# Side-chain replacements in a minibinder against a CopG domain protein

The target was a ribbon-helix-helix CopG domain-containing protein from Lactobacillaceae, and the sequence used may represent a single domain of it. Its site was a largely helical surface, with a run of hydrophobic side chains bordered by polar and charged ones. Every structure and binding effect described here was predicted by computation, and none was measured.

Target sequence: MDTVRKDIRGLNPDVLDVIEKRAKREGVTSNDLLRELITNYARQIEEDSAAKILHTYLDDLIMANNNVVHGLNDNTIAIGEMFKIILARLEMYFPDLNDEVERIQKNARPQEKNLPKSIDFDEFE

Starting binder sequence: SMSPEERREKAREFIADLAALKALVEESLREIAEGDPDSPNSDVNRAILEGYLVIINAAMKLLRKIA

The 67-residue binder laid two helices along the site. Target Ile79, Met82, Phe83 and Ile86 formed the middle, with Leu72, Asn73 and Thr76 toward one end and Arg89, Leu90, Tyr93, Phe94 and Asp96 toward the other. Each variant carried one replacement and was compared with its parent, the best design up to that point.

## p.Ile55Lys

With lysine for isoleucine at position 55 of binder helix 2, the variant ranked higher and became the parent. Both side chains rested against target Phe83, so the contacts did not explain the gain. Lysine can pack through its carbon chain while turning its charged tip to water, which may have suited this position.

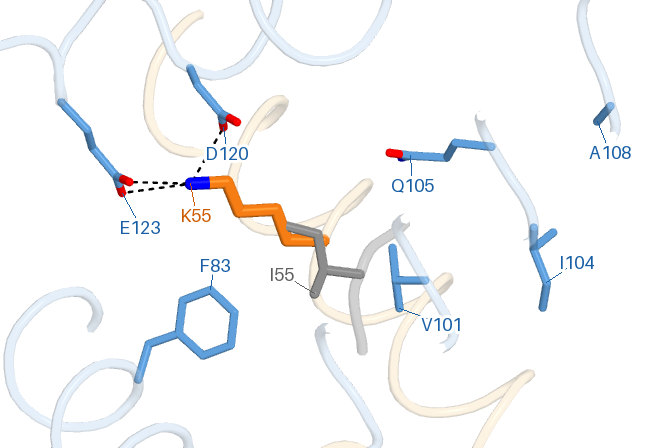
Binder p.Ile55Lys, with the old side chain in gray, the new one in orange, and target residues including Phe83, Ile104 and Gln105 in blue. Here and below, any dashes link polar atoms that lie close in one sampled model; the text goes by what most predictions agree on, which may be fewer bonds.

## p.Phe14Ile

Replacing Phe14 in helix 1 with isoleucine gave a variant that ranked higher, and it was carried forward. The ring had touched target Arg89, Leu90, Tyr93 and Phe94, whereas isoleucine kept to Leu90 and Phe94. The binder shifted: its Asp17 met target Ile86, and its Lys55 reached target Ile104 and hydrogen-bonded to the Gln105 backbone, although its Leu63 left target Leu97. The smaller side chain may have let both helices settle more favorably.

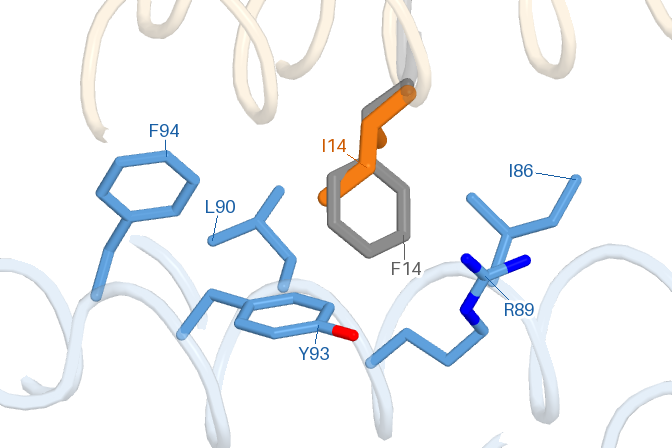
Binder p.Phe14Ile near target Arg89, Leu90, Tyr93 and Phe94, with the old binder overlaid on the new pose.

## p.Ile56Met

The helix 2 replacement p.Ile56Met ranked lower and was dropped. Methionine lay against target Phe83 as isoleucine had, but the binder moved. Despite some new packing elsewhere, binder Arg7 lost its salt bridge to target Asp96, and binder Ile14 and Lys55 parted from target Leu90 and Ile104, respectively. Branched isoleucine perhaps seated the helix better than the longer, more flexible methionine.

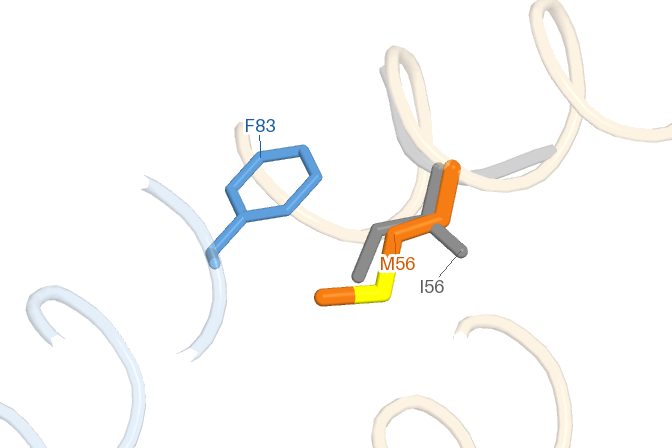
Binder p.Ile56Met beside target Phe83, with the old binder overlaid on the new pose.

## p.Asn45Gln

When Asn45 in helix 2 was lengthened to glutamine, the variant ranked lower, so asparagine stayed. Glutamine preserved the packing against target Leu72 and Asn73 and the hydrogen bond to Thr76, and added a hydrogen bond to Asn73. Farther away, contacts rearranged, and the salt bridge to target Asp96 was among those lost. The extra length may have been accommodated at the expense of the rest of the interface.

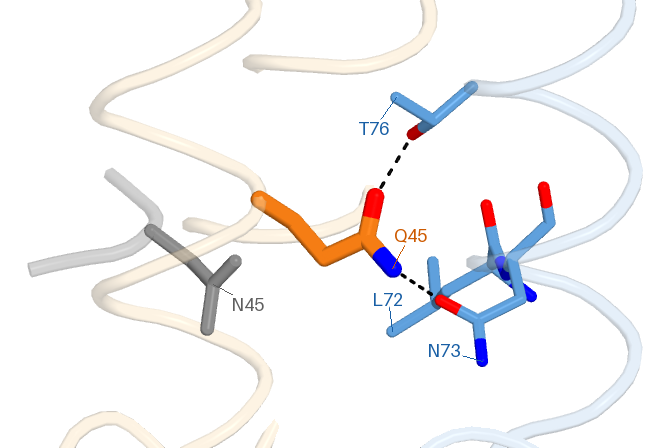
Binder p.Asn45Gln with target Leu72, Asn73 and Thr76.

## p.Ala47Gln

Glutamine in place of Ala47 in helix 2 left the ranking about unchanged and was not kept. Alanine had touched target Leu115 and made a backbone hydrogen bond to Arg109, while glutamine found no lasting partner. Those contacts appeared to be dispensable.

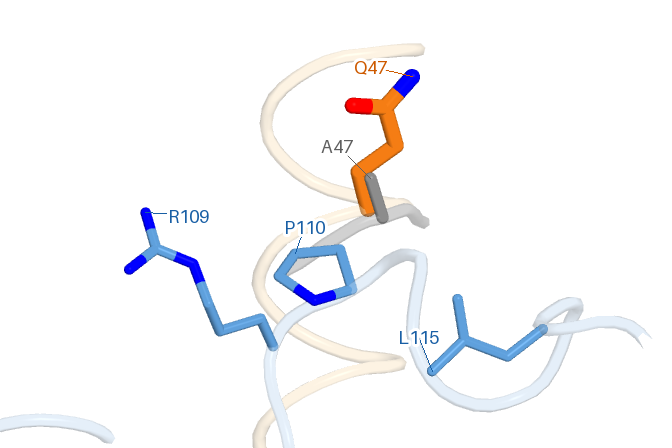
Binder p.Ala47Gln with target Arg109, Pro110 and Leu115.

## p.Asn41His

The variant p.Asn41His, in helix 2, ranked about level with the parent, which was retained. Asparagine had made no persistent contact, and histidine leaned on target Gly71. Binder Ile14 also lost target Leu90, with no evident net effect.

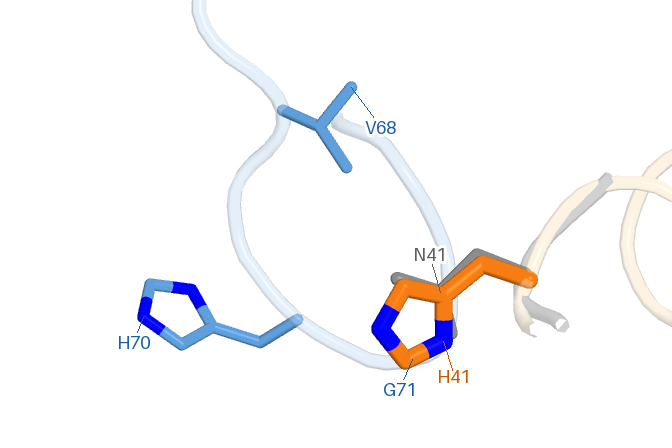
Binder p.Asn41His near target Val68, His70 and Gly71, with the old binder overlaid on the new pose.

## p.Leu21Phe

Phenylalanine at binder position 21, in helix 1, ranked far lower than leucine and was discarded. Both residues sat among target Ile79, Met82, Phe83 and Ile86, the hydrophobic middle of the site. The salt bridge to target Asp96 disappeared, and binder Ile14 and Leu18 lost target Leu90 and Phe83, respectively. New contacts, including a salt bridge from binder Glu13 to target Arg89, did not compensate. The rigid ring was probably too bulky for a space that leucine already filled.

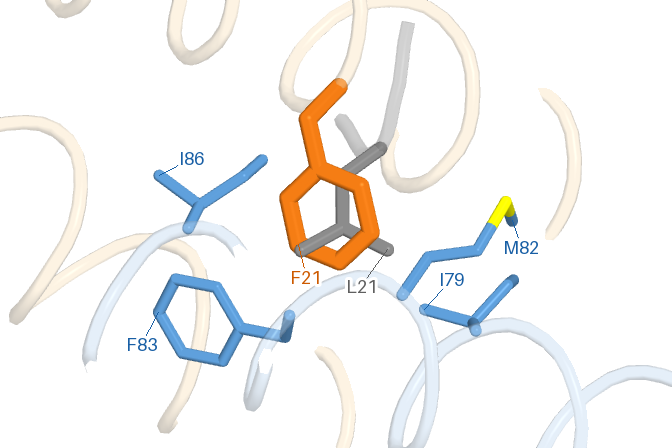
Binder p.Leu21Phe among target Ile79, Met82, Phe83 and Ile86.

## p.Ile48Thr

Exchanging Ile48 in helix 2 for threonine made little difference to the ranking, and the parent stood. Threonine kept the contact with target Thr76 and also touched Leu72. Binder Ser28 gained a hydrogen bond to target Asn75, while binder Leu24 left target Ile79. A fully hydrophobic residue did not seem necessary here.

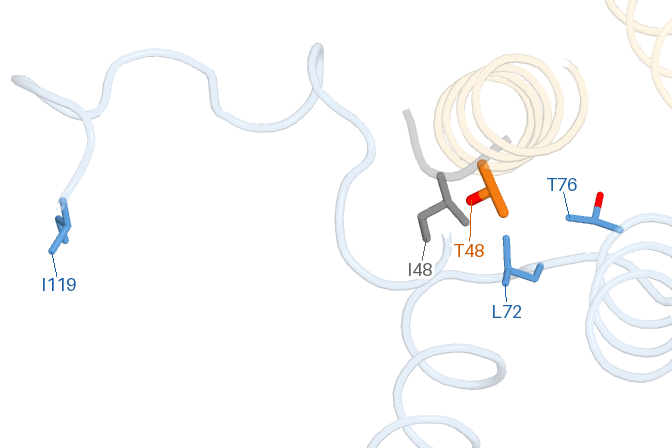
Binder p.Ile48Thr with target Leu72, Thr76 and Ile119.

## p.Lys55His

With histidine replacing binder Lys55, the variant ranked lower and was set aside. Lysine had packed against target Phe83 and Ile104 and hydrogen-bonded to the Gln105 backbone. Histidine kept Phe83 but turned to target Asn107 and Ala108, touching both and bonding to their backbones. These new hydrogen bonds brought no net advantage, possibly because a short, rigid ring fitted less well than a flexible charged chain.

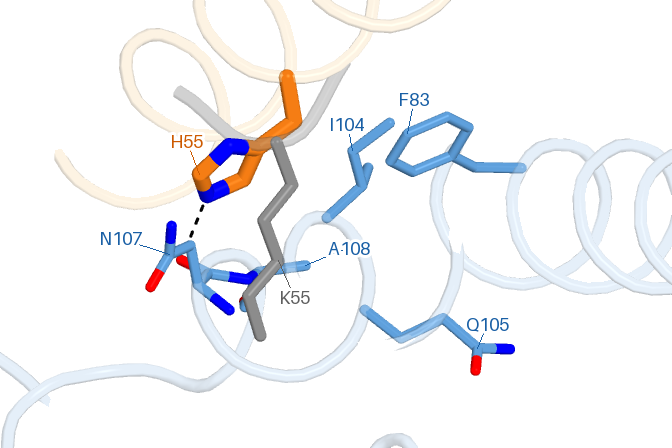
Binder p.Lys55His with target Phe83, Ile104, Gln105, Asn107 and Ala108.

## p.Lys55Glu

The charge reversal p.Lys55Glu ranked higher, making this variant the parent. Glutamate gave up target Ile104 and Gln105 and lay against Phe83, Asn107 and Ala108. The binder shifted, with its Ser28 and Asn41 forming hydrogen bonds to target Asn75 and Asn73, respectively. Some packing by binder Leu24 and Tyr52 was lost, and binder Lys10 approached the like charge of target Arg89.

Histidine had touched the same residues as glutamate, so those neighbors alone could not explain the gain. Lysine and glutamate had each improved on their predecessors, suggesting that a flexible chain with a charged end suited the position, with glutamate perhaps helped by the altered pose.

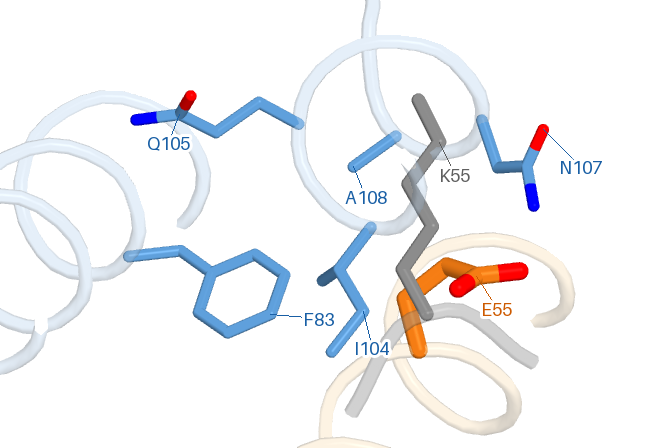
Binder p.Lys55Glu with target Phe83, Ile104, Gln105, Asn107 and Ala108.

## p.Glu31Asp

Shortening Glu31 in helix 1 to aspartate produced a similar ranking, and glutamate was retained. Neither acid engaged the target consistently. The hydrogen bond from binder Asn41 to target Asn73 vanished at no apparent cost.

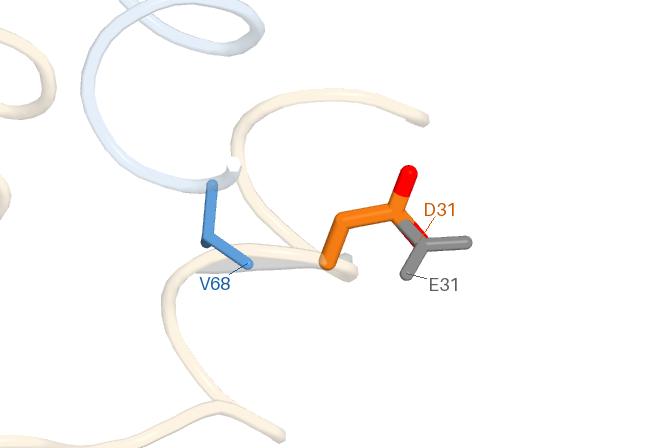
Binder p.Glu31Asp near target Val68.

## p.Asn41Ala

Alanine at binder position 41 ranked on a par with asparagine and was not adopted. It traded the hydrogen bond to target Asn73 for a nonpolar contact with Val69. Together with the histidine variant, this suggested a permissive position.

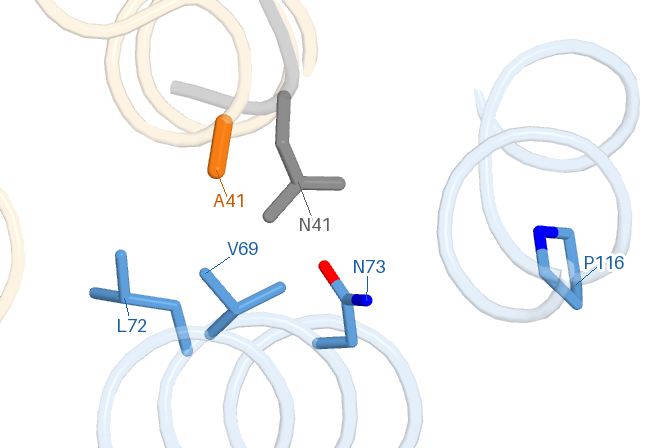
Binder p.Asn41Ala with target Val69, Leu72, Asn73 and Pro116.

## p.Ile48Val

The ranking held about steady with p.Ile48Val, leaving the parent in place. Valine still reached target Thr76, although neighboring binder Leu49 lost target Ile79. Isoleucine, threonine and valine all branch at the beta carbon, and that shared shape may have been sufficient.

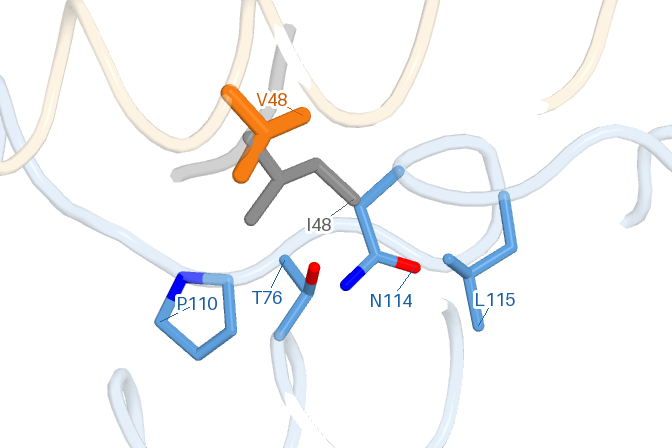
Binder p.Ile48Val with target Thr76, Pro110, Asn114 and Leu115.

## p.Leu63Val

Valine for Leu63, near the end of helix 2, ranked much like the parent and was not carried forward. Leucine had spanned target Leu90 and Phe94, but valine reached only Leu90. Among other rearrangements, binder Met2 met target Phe94 and binder Ile14 met target Tyr93, which may have offset the loss.

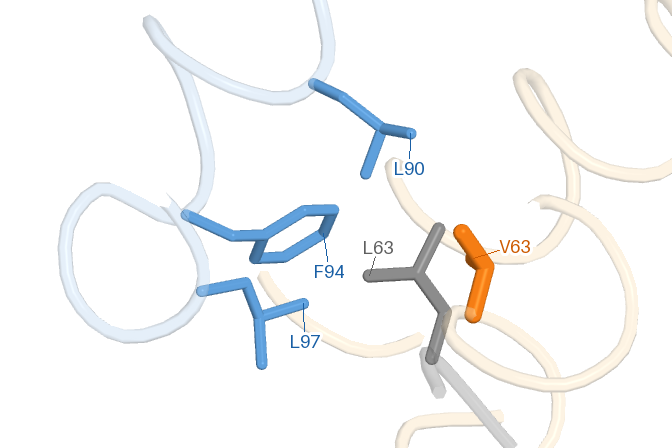
Binder p.Leu63Val with target Leu90, Phe94 and Leu97.

## p.Asn45Ser

The variant p.Asn45Ser ranked neither clearly higher nor lower, so asparagine remained. Asparagine had packed against target Leu72 and hydrogen-bonded to Asn73 and Thr76, whereas serine only grazed these residues and Gly71. Given the glutamine result, excess length seemed to matter more here than missing hydrogen bonds.

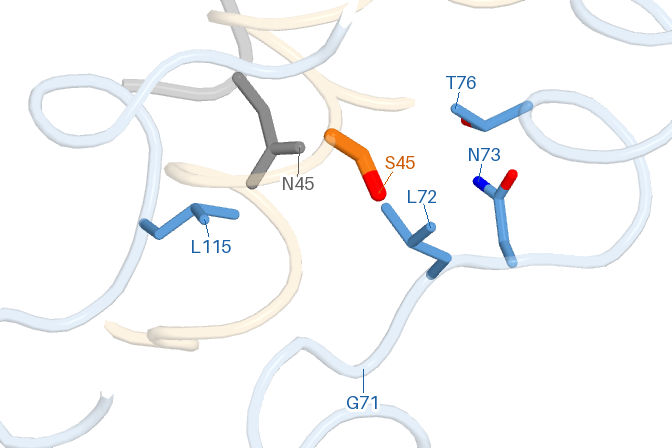
Binder p.Asn45Ser with target Gly71, Leu72, Asn73 and Thr76.

## p.Ser42Met

Putting methionine in place of Ser42 in helix 2 had no clear effect on the ranking, and serine was kept. Each merely brushed target Leu72, so the added hydrophobic bulk apparently found little to engage.

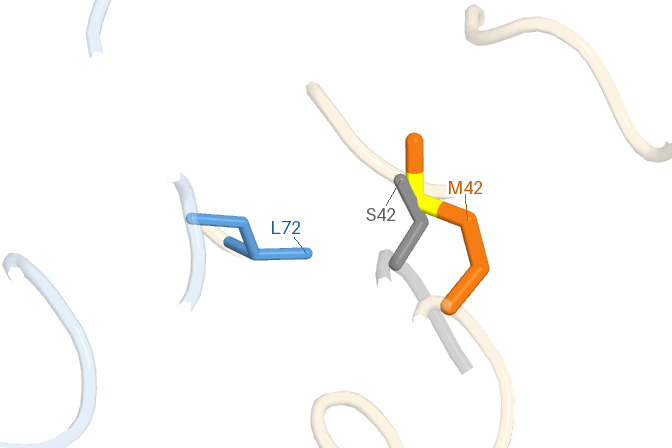
Binder p.Ser42Met beside target Leu72.

## p.Ala59Leu

The helix 2 replacement p.Ala59Leu ranked about even with the parent and was not retained. Alanine had made only glancing contact with target Leu87, Leu90 and Ile104, while leucine packed against Phe83, Val101 and Ile104. Packing also grew elsewhere, but binder Ser28 and Asn41 lost their hydrogen bonds to the target. The gains and losses may have canceled.

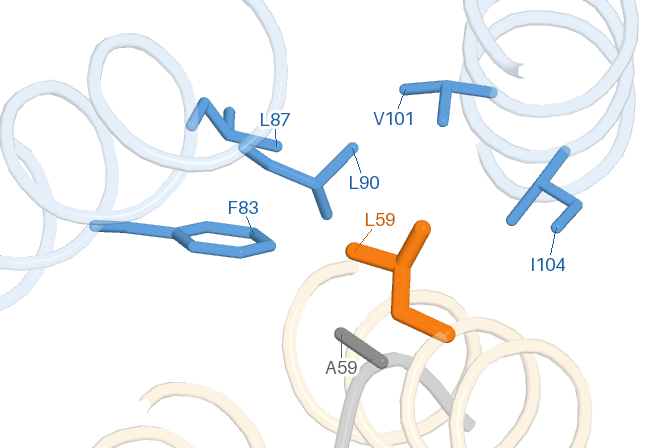
Binder p.Ala59Leu with target Phe83, Leu87, Leu90, Val101 and Ile104.

## p.Phe14Ile with p.Ile55Glu

The overall best design carried p.Phe14Ile and p.Ile55Glu, the latter reached by way of lysine. It ranked far higher than the starting design, and its interface was predicted with confidence.

Final binder sequence: SMSPEERREKAREIIADLAALKALVEESLREIAEGDPDSPNSDVNRAILEGYLVEINAAMKLLRKIA

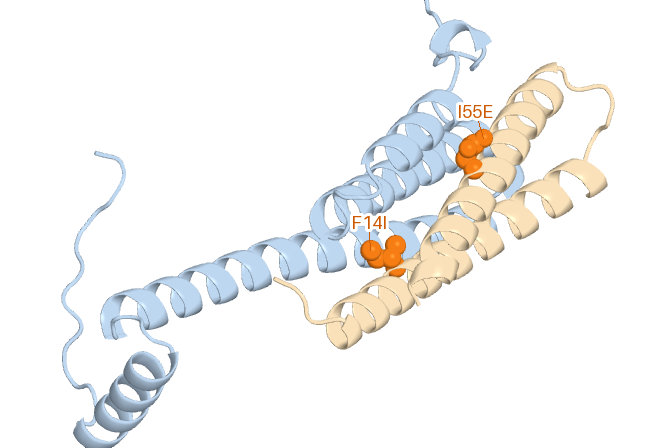
The whole final complex, with the target in pale blue, the binder in pale orange, and the side chains from p.Phe14Ile and p.Ile55Glu as orange spheres.

## What the predictions favored

The modelled interface rested on hydrophobic packing along the target surface from Ile79 to Phe94. Binder Leu18, Leu21, Val25, Leu49, Tyr52 and Ile56 covered the middle, while Ile14, Leu63 and Ile66 gathered around target Phe94. Where size was tested, the predictions favored compact aliphatic side chains: leucine over phenylalanine at binder position 21, isoleucine over phenylalanine at 14, and isoleucine over methionine at 56. At binder position 55 they favored a flexible charged residue, with glutamate the best of those tried.

Salt bridges from binder Arg7 to target Asp96 and from binder Asp17 to target Arg89 flanked the packing. Every variant that lost the former ranked lower, although its contribution was never isolated. Binder positions 31, 41, 42, 47, 48, 59 and 63 tolerated the replacements tried without benefiting, and position 45 accepted a short polar residue, either asparagine or serine.

The predictions argued most strongly against phenylalanine at binder position 21, and also against methionine at 56, glutamine at 45 and histidine at 55. Overall, they favored side chains sized to fit the site over added bulk or extra local hydrogen bonds.